Our target is protein-glutamate methylesterase from Burkholderia, possibly just one domain of it. The site is built mostly from loops, with a small contribution from helix, and the binder is a nanobody.

Here is the target: MIHRDFIAIGTSSGGVDALCALVSRLPRDLRATVAVVLHVGAHGSMLPSLLSDAGPLRAVHALDGETYLPGRIYVAPPDRHLIVEGRHFRLLRGAKENFARPAIDPLFRSVAAEMGPRVIGVVLTGLLDDGAAGLEAIQSCGGTTIVQDPAEAFACEMPLHASPYADYVLPIAGLARRLIELTEGGAAAST

And here is the starting nanobody: QVQLVESGGGSVQPGGSLRLSCVVSGYTISDYDMGWFRQVPGKGLEWVSGIEYGTDETYYADSVKGRFTISQDNAKNTVYLQMNSLKPEDTAMYYCAAKDPYSGSREAIIYWGKGTQVTVSS

Predicted structure:
């Protein structure tokens, strides 16, 4: 039985609007944790407030050492890599990766290693190639991978780099439906 | 108003060395994350190296670790990329980049140079 209960999302340019559109379509009773990396500057982030207002799930900045909960959106805070270690988040001041901190690849590598088939990795609109290597790691560890349709994306470069490692390439509306199906219908795949 | 100008590109044989320079005007480089990217024709931009604002820590893509060294000279407002043991795979247009660590709470802003060509061939 594969129960998919962790959604890891990476994005950059155009990502606030894409994330808001995505989370507005997720149900209040979502049976998964959502973790988000958006490339931000070193100071100040309103992303949790924007996501909380856009949809039914509460969004917060992740705290170091925090045990994650289902039905909650956790956002990597500025200037920290967000990773999963065991049952908790960790916030690290490690070296920048892909010219970014937070970067997408650290989150994706960590969830791939910790959770394997439980993970759904998602890459949305953005520039450059952060997230592609991490999405490959998620797929290689048995996780499910989704990339926003490059034709829909505000900035198609990040989706295009990640597409070789995508199980699904979908516009936001279809991506939301697929996330709901994957988190609810894990038992169907086992038959 | 913010300008980044790369120089030092050229043709070199495999195993050779080049030093790229990026002269910055309109701001002080020590206030920004500085980095190098490259683009092979027909492919997307690949991150190469960076220096972190405030800490001056350097970091590198796996493909160039041990061969490339980024540095900066704050008095000349210039960033360098020393490229040793060059391979044909290093052939690309190289771009200097500056990332504003204080850009707003939504998305980071990156400023780009116009690029300098590096060609590694027999």
């Amino acid at each position: 039985m594969i129960h998919r209960d962790f959604i890891a999302i990476g994005t950059s340019s155009g990502g606030v609007d894409a994330l808001c559109a995505l989370v507005s379509r997720l149900p209040r009773d979502l049976r998964a944790t959502v973790a988000v990396v958006l490339h931000v500057g070193a100071h100040g982030s309103m992303l949790p407030s924007l996501l909380s207002d856009a949809g039914p799930l509460r969004a917060v900045h992740a705290l170091d050492g925090e045990t994650y909960l289902p039905g909650r959106i956790y956002v990597a805070p500025p200037d920290r890599h967000l990773i999963v270690e065991g049952r908790h988040f960790r916030l690290l001041r490690g070296a920048k990766e892909n010219f970014a901190r937070p970067a997408i690849d650290p989150l994706f590598r960590s969830v791939a290693a910790e959770m394997g088939p439980r993970v759904i990795g998602v890459v949305l609109t953005g520039l450059l190639d952060d997230g592609a290597a991490g999405l490959e790691a998620i797929q290689s560890c048995g996780g499910t991978t989704i990339v926003q349709d490059p034709a829909e994306a505000f900035a198609c470069e990040m989706p295009l780099h990640a597409s070789p490692y995508a199980d699904y390439v979908l516009p936001i509306a279809g991506l939301a439906r697929r996330l709901i199906e994957l988190t609810e219908g894990g038992a169907a795949a086992s038959t | 108003q913010v300008q980044l100008v790369e120089s030092g590109g050229g043709s070199v044989q495999p195993g050779g060395s080049l030093r790229l320079s990026c002269v910055v005007s309109g701001y002080t480089i020590s206030d920004y994350d500085m980095g190098w990217f490259r683009q092979v024709p027909g492919k997307g931009l690949e991150w190469v190296s960076g220096i972190e604002y405030g800490t001056d820590e350097t970091y590198y893509a796996d493909s160039v670790k041990g061969r490339f060294t980024i540095s900066q000279d704050n008095a000349k407002n210039t960033v360098y990329l020393q490229m040793n043991s060059l391979k044909p795979e290093d052939t690309a247009m190289y771009y200097c980049a500056a990332k504003d660590p204080y850009s707003g709470s939504r998305e980071a802003i990156i400023y780009w140079g116009k690029g300098t060509q590096v060609t590694v061939s027999s």

Nothing here is measured in a laboratory; structures and binding effects alike are computed. Numbering runs sequentially along each chain, without an antibody scheme.

At the start, target F99 is surrounded by the binder's D33, F37, W47, A97, K99 and I110. Binder D33 forms a salt bridge with target K96, and binder E52 with target R101. We compare each mutant with the incumbent, the best design so far.

We begin in the binder's CDR3, with S103E and E107I. Predicted binding deteriorates. S103 has no stable partner, but E107 rests against target S13 and hydrogen-bonds to the backbone of G14 and G15. An isoleucine side chain cannot make those bonds, which may be the cost, although the mutant cannot be placed reliably.

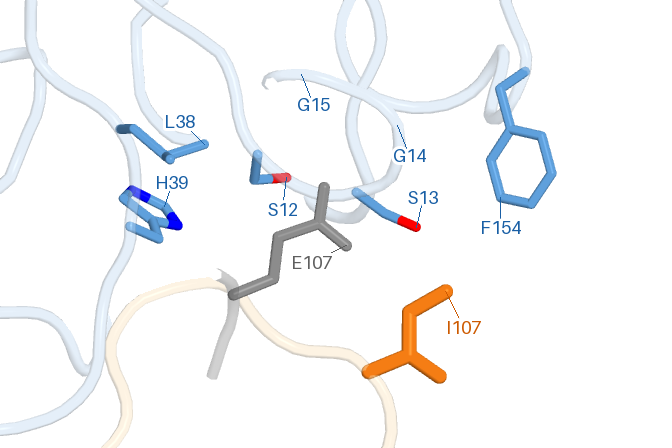
E107I, overlaid on the incumbent's pose near target S13, G14 and G15, with the old side chain gray, the new one orange and target residues blue. Each close-up shows one of several predicted models, with close polar atoms joined by dashes; the text goes by what most predictions agree on, which may be fewer bonds.

Introduce P101Y and I110L, and what you get is a predicted decline in binding. Binder P101 shares a backbone hydrogen bond with target A42, and binder I110 leans on target F99. The new arrangement is uncertain; losing proline may loosen the loop, or leucine may fit differently.

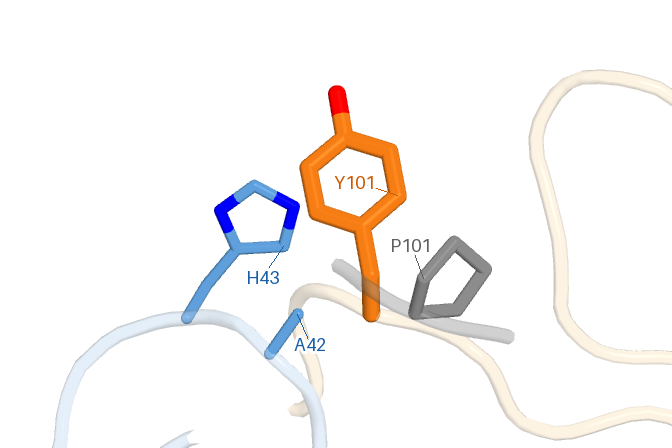
P101Y beside target A42 and H43.

The Y59D and K99M mutant is one to drop, since it is expected to bind worse. Binder Y59 lies against target K96, while binder K99 hydrogen-bonds to the backbone of target F99. No dependable pose emerges, but aspartate lacks the ring and methionine lacks the donor, so either could hurt.

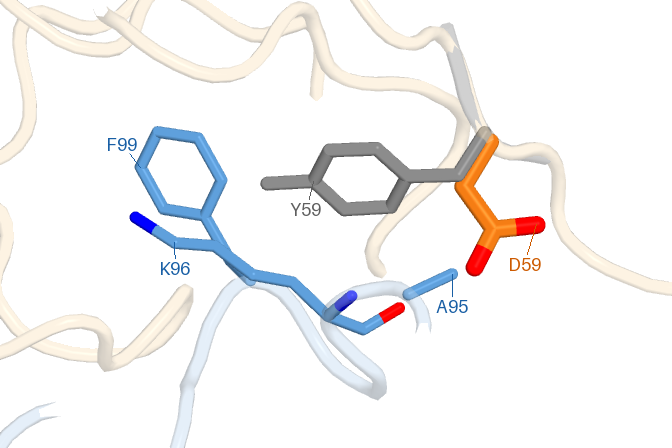
Y59D, overlaid on the incumbent's pose near target A95, K96 and F99.

After G35D, S103K and S105K, the modelled interface is plausibly less stable. The original residues do little: G35 grazes target F99, S105 grazes target H43, and S103 is free. With the mutant's position unresolved, the contacts don't explain the result.

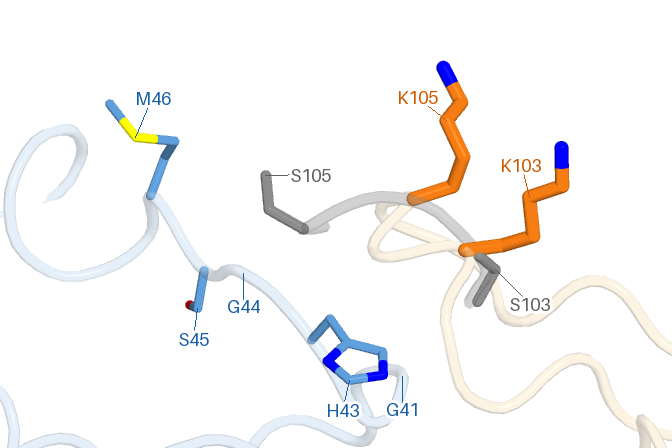
S105K and S103K, overlaid on the incumbent's pose near target G41 and H43.

Next come D33L, Y59H and S105T: a predicted regression, so the starting design remains the incumbent. Leucine cannot keep D33's salt bridge to target K96, and histidine changes the ring lying against that lysine, while S105 only skims target H43. I suspect the lost charge, but we have no trustworthy pose.

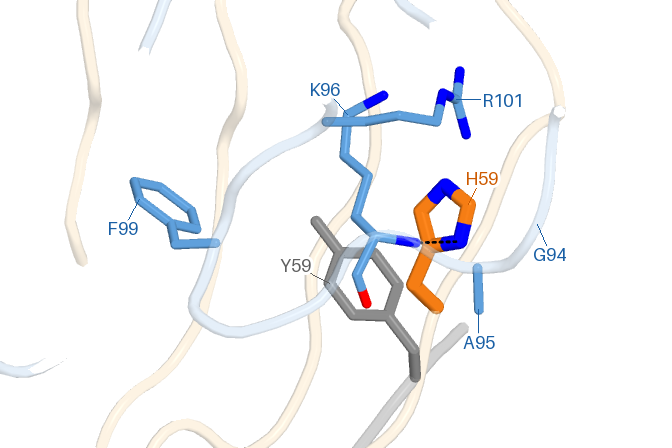
Y59H near target A95, K96 and F99.

After Y102M, G104D and R106P, predicted binding improves, and all three carry forward. The binder shifts, and its position 102 lets go of target H43. D104 reaches target R101, where glycine had no partner, and P106 trades arginine's contact with target V16 for S12, H39 and L127. Binder I109 also joins target F99. An acid near arginine and a stiffer loop could both help.

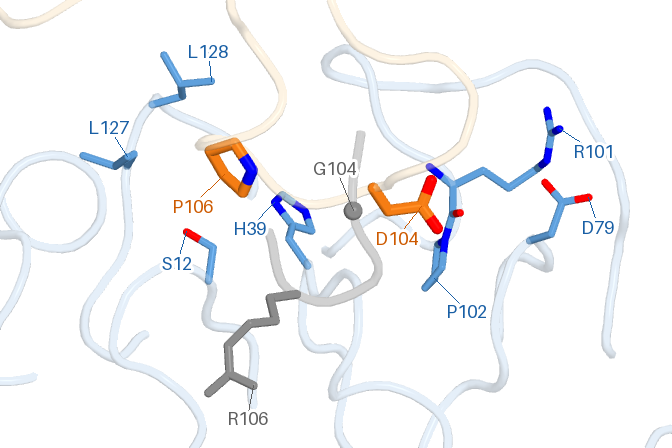
R106P and G104D near target S12, H39, R101 and L127, with the old binder overlaid on the new pose.

Introduce D33N, S103I and D104G, and you get a steep predicted decline. S103 only brushes target G41, but binder D33 pairs with target K96, and binder D104 touches target R101. We can't place the mutant with confidence, though removing two acids that face basic residues is a reasonable explanation.

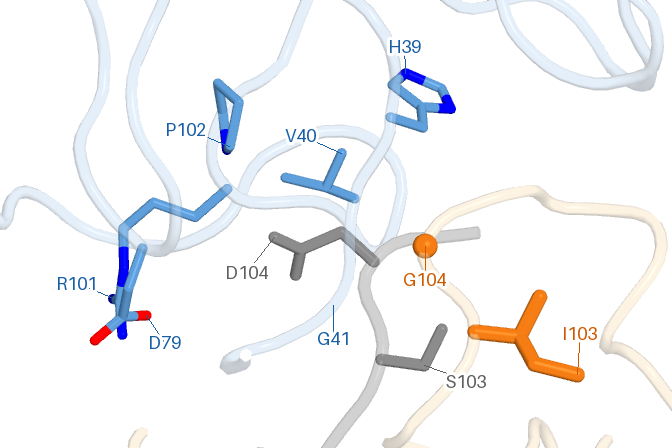
D104G and S103I near target G41, D79 and R101.

The G35L, E57D and S103L mutant is dropped, with far worse predicted binding and no reliable pose. Binder G35 and S103 just graze target F99 and G41 respectively, so leucines might crowd those spots. The shorter aspartate might also lose E57's contact with target A95.

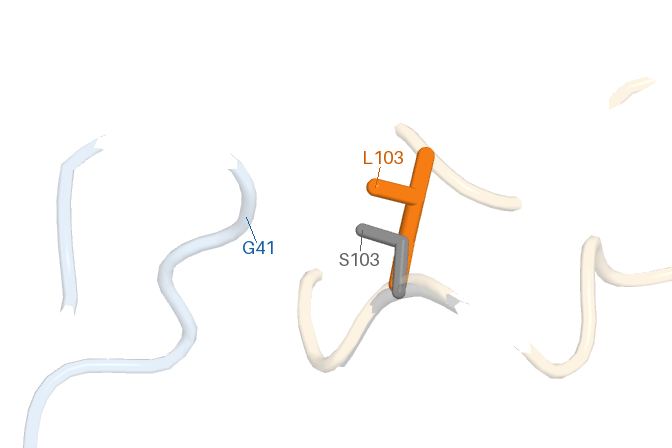
S103L, overlaid on the incumbent's pose beside target G41.

After D33E, E107D and A108D, the modelled interface is plausibly more stable, and we have a new incumbent. Binder E33 keeps the salt bridge to target K96. Where E107 hydrogen-bonds to target S13, D107 bonds to S12 and the S13 backbone and touches L127, so the shorter acid may fit better. D108 only brushes target G41 and A42, where alanine had no partner.

Nearby, binder S105 meets target H39, and binder D104 gains a backbone hydrogen bond with target R101, though it nears the like-charged D79. Binder P106 gives up target S12 and L127.

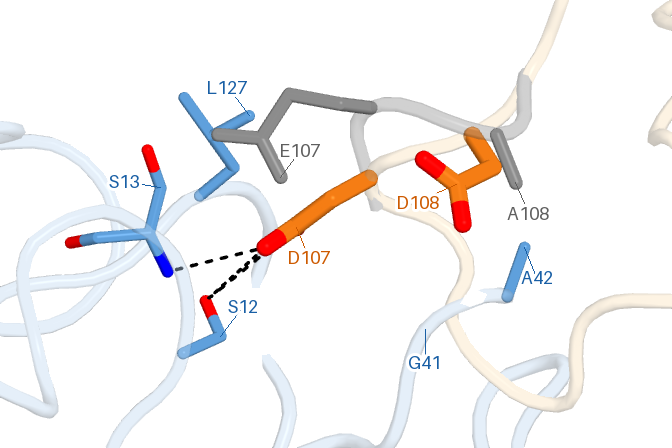
E107D and A108D near target S12, S13, G41, A42 and L127.

Next come M102D and I109D: a large predicted improvement, and both are kept. Yet D102 merely swaps a glancing contact with target A42 for one with H43, and D109 loses isoleucine's contact with target F99. Their own contacts don't explain the gain.

The pose shifts, however. Binder P106 reaches target V40, and binder D107 settles against target S12 and adds a hydrogen bond to H39. Binder K99 moves away from the like-charged target K96, while framework contacts from L45 to target L128 and W47 to target E97 disappear. The benefit may be indirect, through how the binder sits.

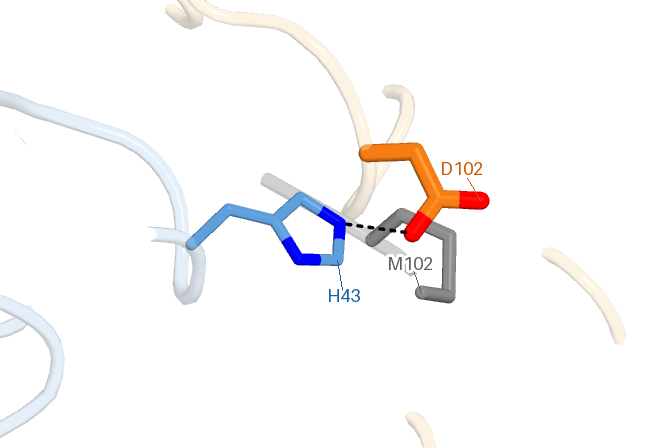
M102D beside target H43.

After E52A, Y59I and D108R, predicted binding deteriorates sharply. In the incumbent, E52 forms salt bridges with target R93 and R101, Y59 lies against target K96 and F99, and D108 now hydrogen-bonds to target S13. The mutant's placement is uncertain, but removing one charge, reversing another and losing a ring could each matter.

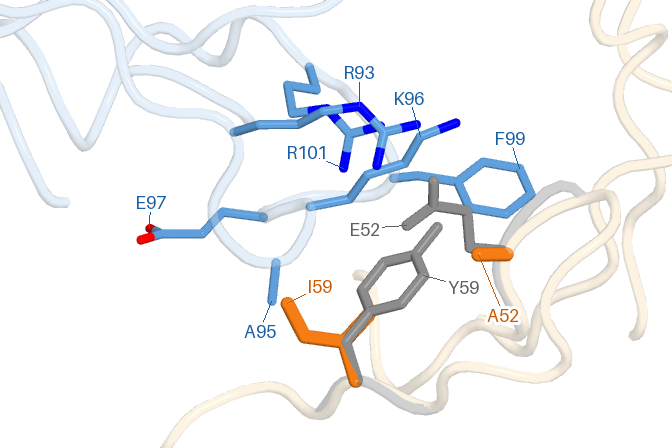
Y59I and E52A, overlaid on the incumbent's pose near target R93, K96, F99 and R101.

Introduce A97L, D107E and D108S, and you get a large predicted decline. L97 touches target F99, as alanine does, but binder K99 loses its hydrogen bond there and I110 loses contact, perhaps displaced by the extra bulk. E107 bonds to target S13 instead of S12 and H39, and S108 fails to keep aspartate's bond to S13.

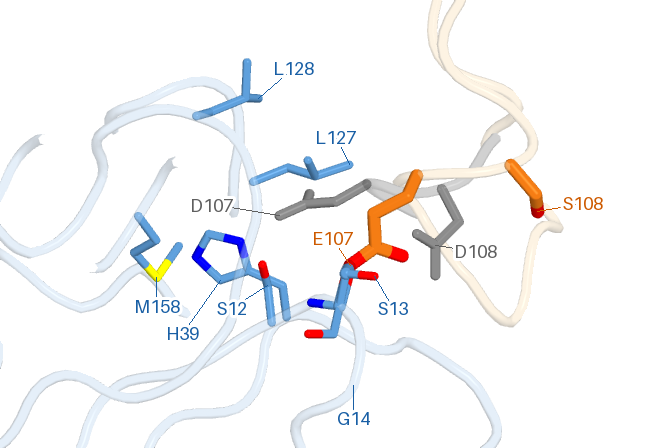
D107E and D108S near target S12, S13, H39 and L127.

The D102Y, D107E and D109I mutant is another to drop, expected to bind far worse. All three restore starting residues, and the pose shifts. Y102 skims target A42 instead of H43, I109 regains target F99, and E107 lacks the bond to target H39. Binder D108 loses target S13, binder I110 loses target F99, and binder K99 and D104 again approach like charges. The restored hydrophobic contact apparently cannot compensate.

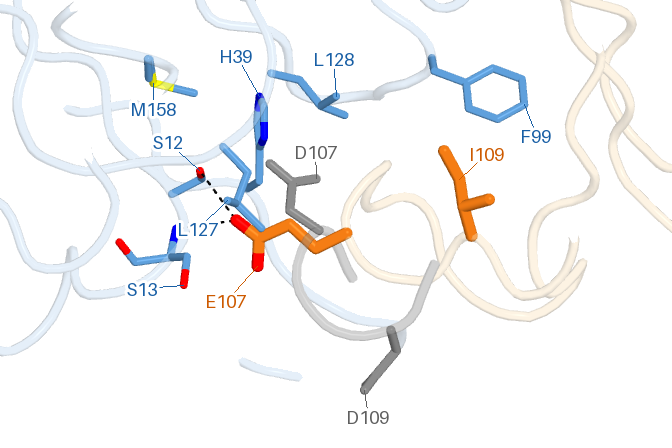
D107E and D109I near target S12, S13, H39 and F99.

After E52L, S103N and D107I, the modelled interface is plausibly much less stable, and no convincing pose appears. S103 scarcely touches target G41. The likelier trouble is that nonpolar side chains can replace neither E52's salt bridges to target R93 and R101 nor D107's hydrogen bonds to target S12 and H39.

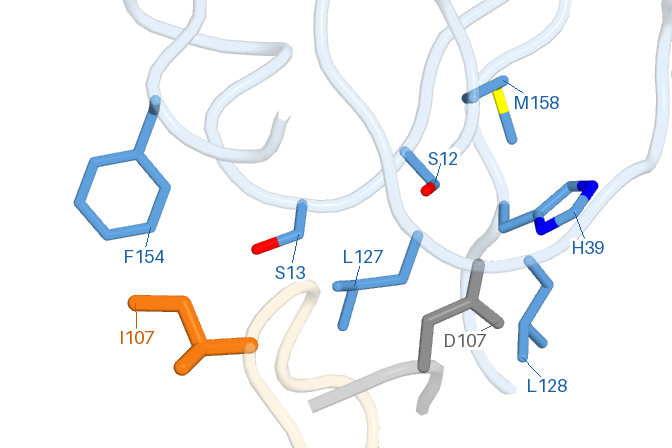
D107I, overlaid on the incumbent's pose near target S12, H39 and L127.

Next come D108Y and I110Y: a large predicted regression from the incumbent. Y108 loses aspartate's bond to target S13 and finds no lasting partner. Y110 keeps target F99 and adds L128, and some framework packing returns. But binder W47 loses a backbone hydrogen bond to target D129, binder P106 leaves target H39 and V40, and binder K99 nears target K96. The larger rings seem to disturb more than they add.

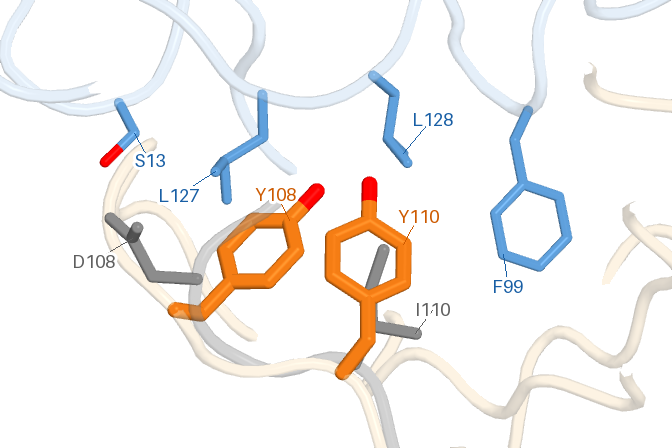
I110Y and D108Y near target S13, F99, L127 and L128.

So the best design overall carries D33E, Y102D, G104D, R106P, E107D, A108D and I109D. Its interface is confidently modelled, and it is predicted to bind far better than the start.

Here is its sequence: QVQLVESGGGSVQPGGSLRLSCVVSGYTISDYEMGWFRQVPGKGLEWVSGIEYGTDETYYADSVKGRFTISQDNAKNTVYLQMNSLKPEDTAMYYCAAKDPDSDSPDDDIYWGKGTQVTVSS

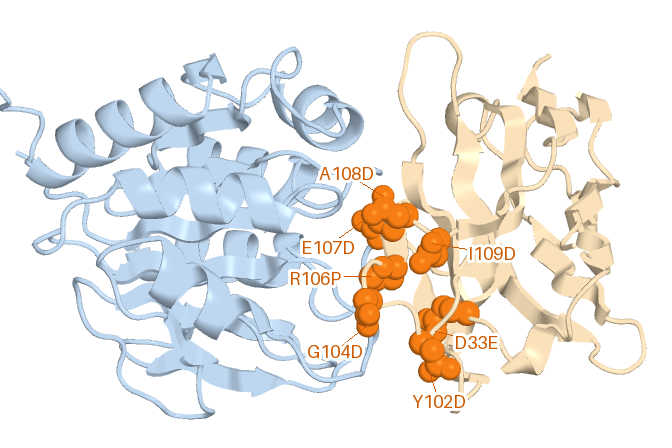
The whole final complex, with the target pale blue, the binder pale orange and side chains that differ from the start as orange spheres.

What does this target want? Because substitutions come in groups, any single position's role is an inference. The predictions favor enclosing target F99 with the binder's aromatic F37, W47 and Y59, a small A97, I110, and K99 bonding to the backbone. Binder F37 and W112 cover target L128. They also favor acids at binder 33 and 52, facing target K96, R93 and R101.

In CDR3, they favor proline at 106 against target H39 and V40, and aspartates at 107 and 108 to hydrogen-bond with target S12, H39 and S13. Aspartates at binder 102, 104 and 109 accompany the gains despite little direct contact. The predictions argue against stripping these acids, lengthening 107 to glutamate, or adding bulk at binder 35, 97, 108 or 110.